A binder for this site on YlqD, a Jeotgalibacillus protein, has to cover greasy side chains from helices and strands while accommodating the charged and polar groups among them. Burying hydrocarbon is favorable, but stripping water from a polar group is costly unless a new partner replaces it. All structures and binding outcomes here are computed predictions, not laboratory measurements.

Target sequence: MQVTQKVVVKEIMTNSSKKRLKDSLTQKSERAQKEIEQLIFQQKKLEKQFEQSSDAVKNRINQEINKRKQLMAQTEAQQKTIDEMPMGTEYTLRETDMLVELDQGSIWHPDQKPVIVLEDGMVKEIRQGW

Starting nanobody: QVQLQESGGGLVQAGGSLRLTCALSERAFSVYNVGWFRQPPGKEREFVASLVLDLEMEHYTDSVKGRFTISRDNAENTLYLQMNSLKTEDTAVYYCAARRRGGVLDPSGYDYWGQGTQVTVSS

Structure prediction before any mutation:
């Protein structure tokens, strides 16, 4: 009988994987900046209204702007941390499923996840979760 | 304020295993890098393993790679070091440490330290 089990996929930091990770963070920061610009435009549009009818909406827009500013600051700190990481650092890429063959009498720990470690696409190491 | 307390040290024969535990008194995992350092007899404190929590990045010194595993329990704010296939050269006082940001290998950058727990590996 086959069942699925969660497995953690980790990647070893190389020059190539470091660049991919940093590029992903840069894209995340650039998206947040564009969204801030859109929110500021909405805020200015509301400020041109001569009626004081939307304080709750203005506060909501400010909260959304602040969330994106915090995300950008976090991304900047993360990029600095990545620059300081030595080669051979492992990081979590994703979780995925593996097939586990079970028979009567099998020992199975479904909550203890195996780990697959990749280096530039090659399976470098497999760690049993139990 | 962050306080750290190690436990789980002791005397073990070479080839044996130990699991060290570090209880953190405060929950700020997205801000802290955490790690294990050790001080062998008569030597300087040296890096063992680190975990950058918000990036889920871990790093090991070469001499322990494949034998030691750093991990944590998010619900209990607890850091672990699983030490397998222990060697006599692993004998040291083991410290857990935490820092807000920056590099993970340099002990001078860690802001909070535990008291240490002795690990002795006999041949």
């Amino acid at each position: 009988m086959q069942v699925t089990q969660k497995v953690v996929v980790k990647e070893i930091m190389t020059n190539s994987s470091k660049k991919r990770l940093k590029d992903s963070l840069t894209q995340k920061s650039e998206r947040a900046q564009k969204e801030i610009e859109q929110l500021i435009f909405q805020q200015k549009k509301l400020e041109k209204q001569f009626e004081q009818s939307s304080d709750a909406v203005k506060n909501r827009i400010n909260q959304e702007i602040n969330k994106r500013k915090q995300l950008m600051a976090q991304t900047e700190a993360q990029q600095k941390t990545i620059d300081e990481m030595p080669m051979g650092t492992e990081y979590t890429l994703r979780e995925t499923d593996m097939l586990v063959e079970l028979d009567q009498g099998s020992i199975w720990h479904p909550d203890q996840k195996p780990v697959i470690v990749l280096e530039d696409g090659m399976v470098k190491e497999i760690r049993q979760g139990w | 304020q962050v306080q750290l307390q190690e436990s789980g040290g002791g005397l073990v024969q070479a080839g044996g295993s130990l699991r060290l535990t570090c209880a953190l008194s405060e929950r700020a995992f997205s801000v802290y890098n955490v790690g294990w350092f050790r001080q062998p007899p008569g030597k300087e404190r040296e890096f063992v393993a680190s975990l950058v929590l918000d990036l889920e990045m871990e790093h090991y010194t070469d001499s322990v790679k494949g034998r030691f595993t750093i991990s944590r329990d998010n619900a209990e704010n607890t850091l672990y070091l699983q030490m397998n296939s222990l060697k006599t050269e692993d004998t040291a006082v083991y410290y857990c440490a935490a820092r807000r940001r920056g590099g993970v290998l340099d002990p001078s950058g860690y802001d909070y330290w535990g008291q240490g727990t002795q690990v002795t590996v006999s041949s």

Residues are numbered sequentially along each chain, not by an antibody scheme. Each variant is made from, and compared with, the incumbent, the best design so far. Substitutions are always in the binder.

## Variant 1

Will the target be bound less tightly after D54V+G102S? Yes, far less tightly, the prediction says.

In CDR2, D54 hydrogen-bonds to target Q78, which valine's side chain cannot do. In CDR3, G102 only grazes target E84. The variant has no reliable pose, so the lost bond is just a plausible cause. The starting design stays.

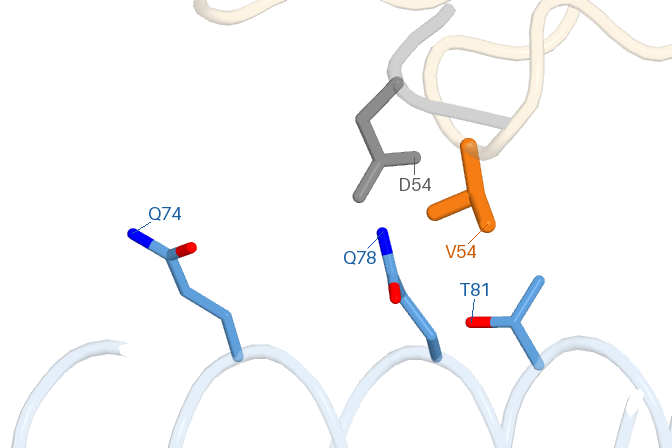
D54V near target Q74, Q78 and T81, with the old side chain gray, the new one orange and target residues blue. These views use one predicted model apiece and draw its polar contacts as dashes; only those that persist from model to model count as bonds in the text.

## Variant 2

In the computational model, does L55V+G103R+L105Q tighten or loosen the complex? It loosens it greatly.

L55 in CDR2 rests on the target helix at Q78, T81 and I82. In CDR3, the G103 backbone hydrogen-bonds to target E84, and L105 lies against target P86. No dependable pose remains. Shortening one leucine and making the other polar may weaken both nonpolar contacts, while arginine may restrict a flexible turn.

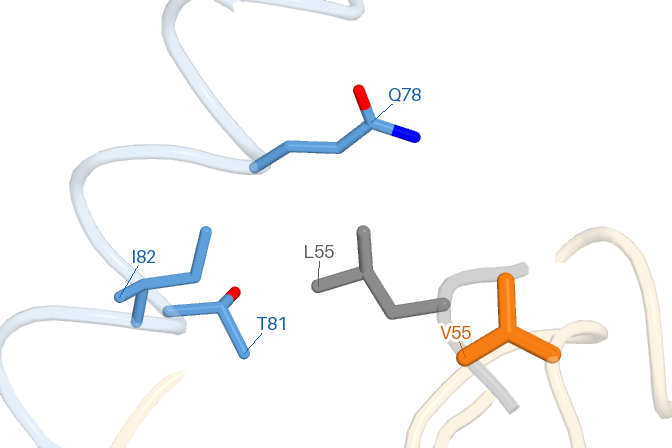
L55V, overlaid on the incumbent's pose, with target Q78, T81 and I82.

## Variant 3

What does L55R+H59R do to affinity? Predicted affinity falls steeply.

Besides L55 on the helix, this replaces CDR2's H59, which touches target P86 and hydrogen-bonds to target T89. The model cannot place the variant with confidence. Two long, charged side chains probably suit these uncharged partners poorly, though either could be responsible.

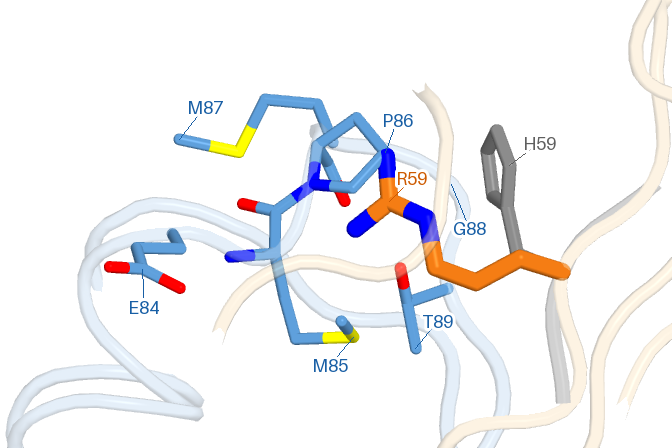
H59R, overlaid on the incumbent's pose, beside target residues E84 through T89.

## Variant 4

Does V34L+M57F+G102R weaken binding? No, it is predicted to strengthen it, and this variant becomes the incumbent.

M57 in CDR2 sits among target M13, I82, M85, T89 and Y91. F57 keeps those contacts and adds L21 and T81, suggesting that a broad ring fills this hydrophobic pocket better. Where glycine offered little, R102 forms a salt bridge with target E84 and hydrogen-bonds to T81 and the A77 backbone. Position 34 in CDR1 has no steady target contact before or after.

Elsewhere, binder Y32 gains a hydrogen bond to target E84, binder E56 loses its hydrogen bonds to target T92, and binder V52 leaves target T81. F57 and R102 both look helpful, but their contributions cannot be separated.

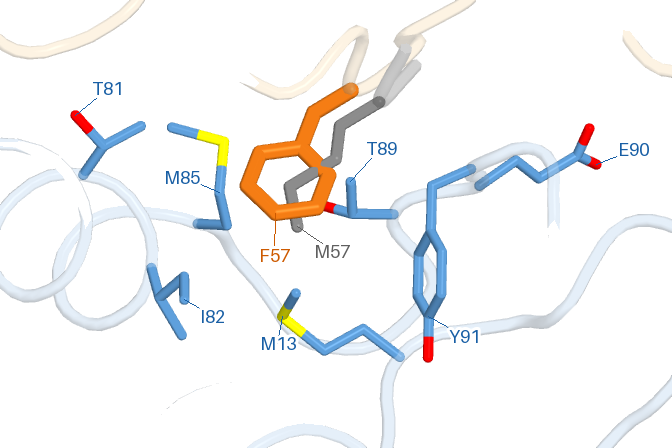
M57F among target M13, T81, I82, M85, T89, E90 and Y91.

## Variant 5

Does E58T+R102E make the binder stickier? No, it is expected to be much less sticky.

E58 in CDR2 forms a salt bridge with target K10 and a backbone-to-backbone hydrogen bond with target E90, despite their like charges. Threonine removes the charge that pairs with K10, and E102 would confront target E84 with another acid. No trustworthy pose emerges, plausibly because both salt bridges are forfeited.

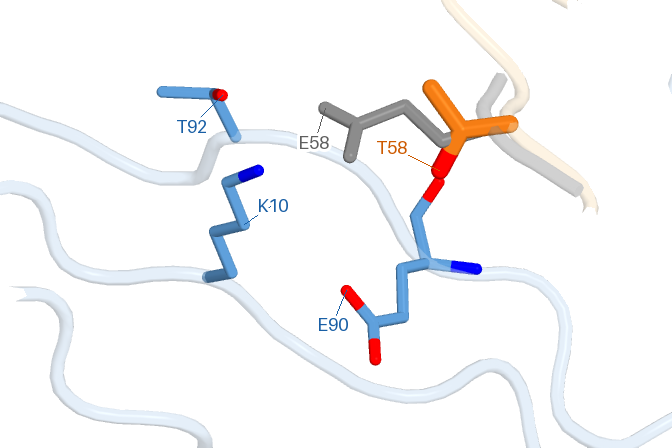
E58T, overlaid on the incumbent's pose, with target K10, E90 and T92.

## Variant 6

Does Y32F+F57G+G103N improve or worsen binding? It worsens predicted binding severely.

Y32 in CDR1 loses the hydroxyl that can bond to target E84, and asparagine replaces a glycine now barely in contact with that residue. Glycine at 57 would leave the pocket empty. That is the likeliest culprit, although the pose is too uncertain to confirm it.

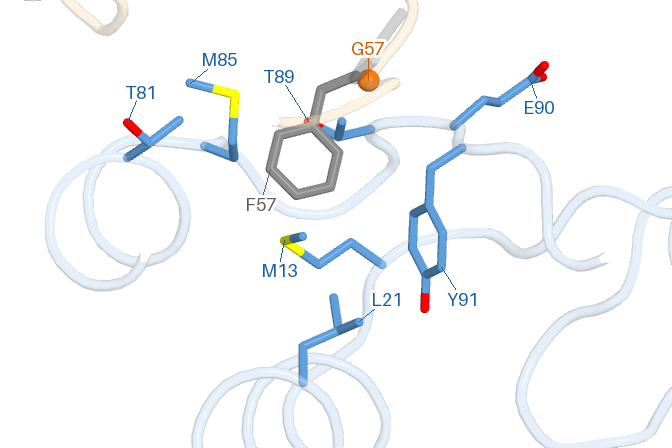
F57G, overlaid on the incumbent's pose, with target residues including M13, L21, M85 and Y91.

## Variant 7

Will the target be held less tightly after L55I+F57V+E58D? Yes, far less tightly in the model.

Each substitution keeps its chemical class but changes shape. Isoleucine branches closer to the backbone than L55, valine lacks the reach of F57, and aspartate may fall short of target K10. With no convincing pose left, the inference is that similar chemistry alone is not enough.

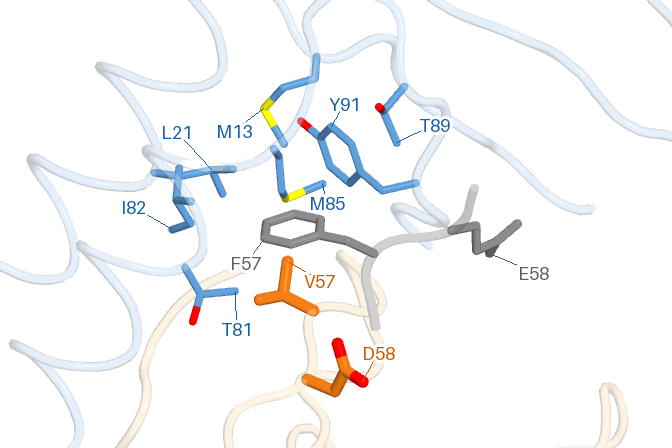
F57V and E58D, with target residues including M13, L21, I82, M85 and Y91.

## Variant 8

Does L55T+R102Y+L105M tighten or loosen the modelled complex? It loosens it sharply.

Threonine offers the target helix less hydrocarbon than L55, and tyrosine cannot reproduce the salt bridge from R102 to target E84. L105, now against target M85, stays nonpolar as methionine. The first two changes seem more damaging, but there is no credible pose to check.

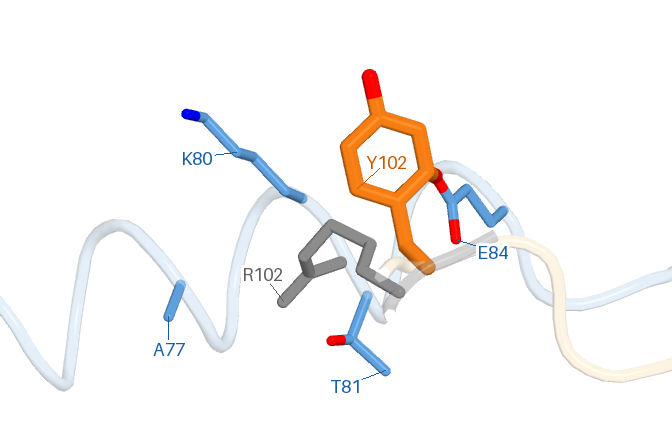
R102Y beside target A77, K80, T81 and E84.

## Variant 9

How does Y32F+F57L+G103D affect affinity? Computed affinity drops a long way.

Again the Y32 hydroxyl goes. Leucine is hydrophobic but smaller than the F57 ring, and D103 would bring a negative charge near target E84. Underfilling or repulsion could explain why the model finds no settled pose.

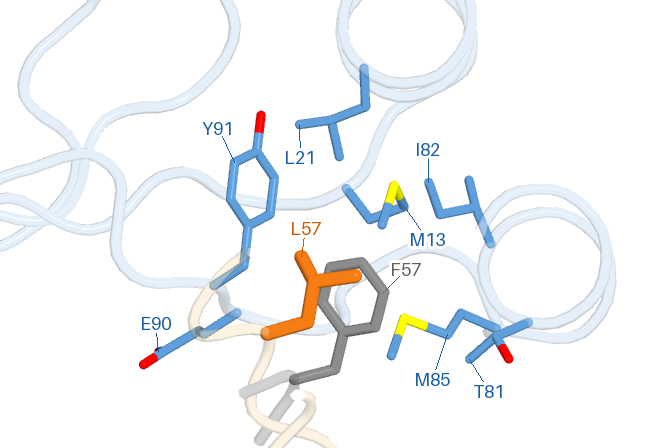
F57L with target residues including M13, L21, I82, M85 and Y91.

## Variant 10

Does Y32F+L55M weaken binding? No, the model predicts stronger binding, and both substitutions are carried forward.

F32 gives up the hydrogen bond to target E84 and just brushes T81. M55 keeps leucine's contacts with target Q78 and I82 but loses T81. Binder framework residue Y60 now rests against target E90, while binder E58 stops packing against target K10 but keeps the salt bridge.

These contacts do not clearly explain the gain, though flexible methionine may let CDR2 settle better. Since Y32F is tolerated here, its companions probably caused the losses in variants 6 and 9.

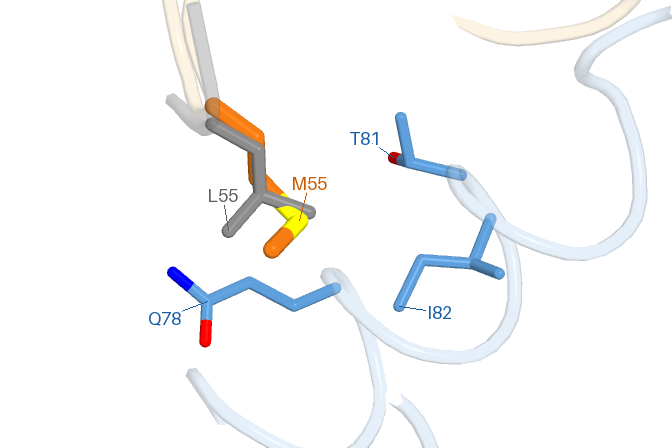
L55M against target Q78, T81 and I82.

## Variant 11

Is the binder stickier with V52M+F57V? No, it is predicted to be far less sticky.

V52 in CDR2 touches target M85, where a longer methionine might crowd the interface. Valine at 57 would leave much of the pocket unfilled, and extra bulk at 52 apparently does not compensate. No reliable pose results.

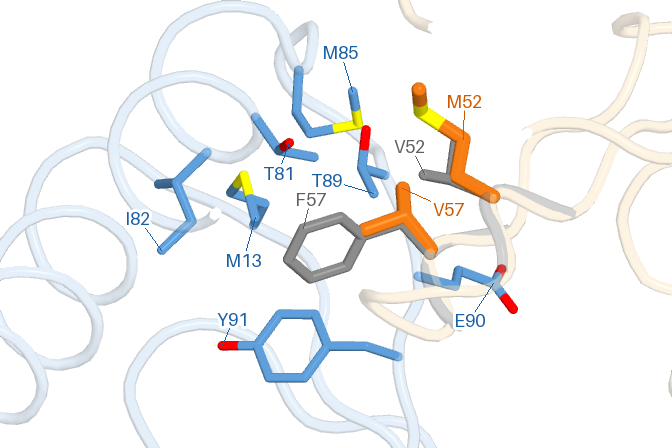
F57V and V52M, overlaid on the incumbent's pose, with target residues including M13, I82, M85 and Y91.

## Variant 12

Does A28T+S30G+N33A improve or worsen binding? It improves predicted binding, making this the new incumbent.

None of these CDR1 positions touches the target steadily, before or after, so direct contacts do not explain the result. A change in the loop's shape or flexibility is possible but unproven.

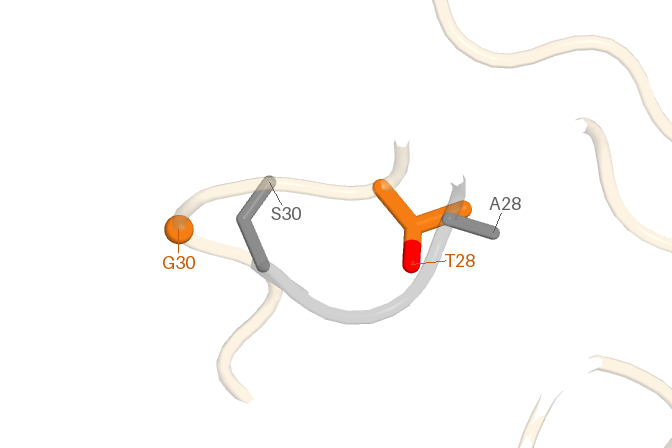
A28T and S30G, with no target residue close enough to be drawn.

## Variant 13

Will F32D+E56W+F57G leave the target less tightly bound? Yes, the predicted loss is large.

F32 now packs against target T81, and aspartate would replace that ring with a charge on the helix bearing E84. E56 only skims target E90 and Y91, and bulky tryptophan there evidently cannot offset the other changes, including the emptied pocket. The pose becomes indeterminate.

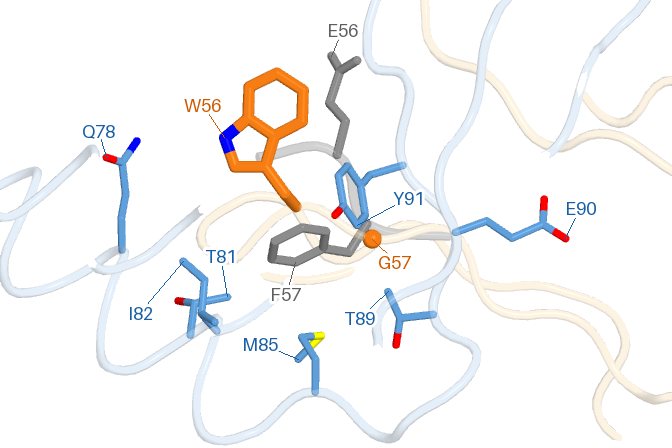
F57G and E56W, overlaid on the incumbent's pose, with target residues including I82, M85, E90 and Y91.

## Variant 14

Does F57R+E58D+V104I tighten or loosen the computed complex? It loosens it drastically.

Arginine would bury a charge in the hydrophobic pocket, and aspartate shortens the reach toward target K10. Isoleucine enlarges CDR3's V104, which lies on target M85. The buried charge is the chief suspect, though the variant cannot be confidently positioned.

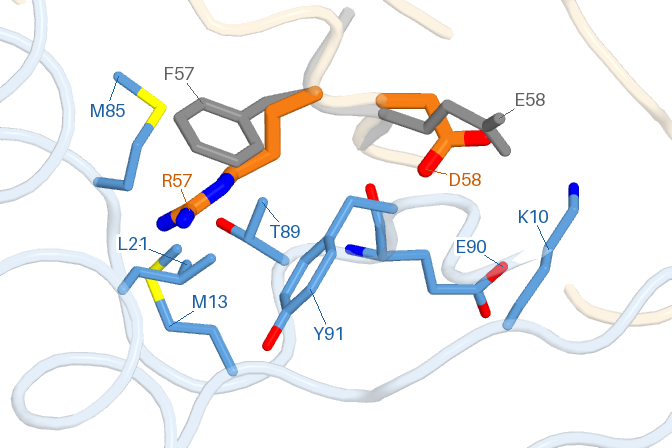
F57R and E58D, overlaid on the incumbent's pose, with target residues including K10, M13, L21, M85 and Y91.

## Variant 15

What is the effect of F32Y+F57Q+R102Y on affinity? Modelled affinity decreases greatly.

Tyrosine at 32, beside target T81, is tolerated in earlier designs, so suspicion falls on the other substitutions. Glutamine puts a polar amide in the pocket, and Y102 sacrifices the salt bridge to target E84. No dependable pose is found, and the incumbent stands.

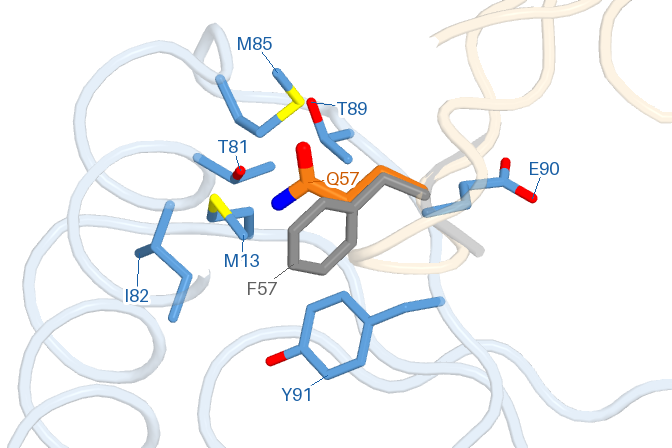
F57Q, overlaid on the incumbent's pose, with target residues including M13, I82, M85 and Y91.

## The resulting design

Variant 12 is the overall best, with a confidently modelled interface and far better predicted binding than the start. It carries A28T+S30G+Y32F+N33A+V34L+L55M+M57F+G102R.

Final sequence: QVQLQESGGGLVQAGGSLRLTCALSERTFGVFALGWFRQPPGKEREFVASLVLDMEFEHYTDSVKGRFTISRDNAENTLYLQMNSLKTEDTAVYYCAARRRRGVLDPSGYDYWGQGTQVTVSS

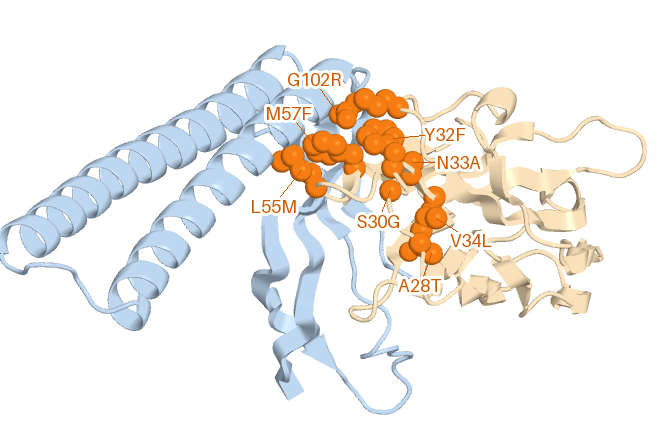
The final complex, with the target pale blue, the binder pale orange and side chains that differ from the start as orange spheres.

## What the target wants

The predictions favor a large hydrophobic side chain at binder position 57, with phenylalanine filling the pocket lined by target M13, L21, T81, I82, M85, T89 and Y91. Around it they favor nonpolar cover: methionine or leucine at 55 against target Q78 and I82, valines at 52 and 104 on M85, and aromatic rings at 32 and 60 against T81 and E90, respectively.

At the polar rim they favor complementary partners: binder R102 for target E84 and T81, binder E58 for target K10, binder D54 for target Q78, and binder H59 for target T89.

They disfavor smaller, polar or charged residues at 57, beta-branched or charged residues at 55, and shortening or removing the side chains that form salt bridges. Because every variant combines substitutions, these preferences are inferred from patterns, with the strongest support at position 57.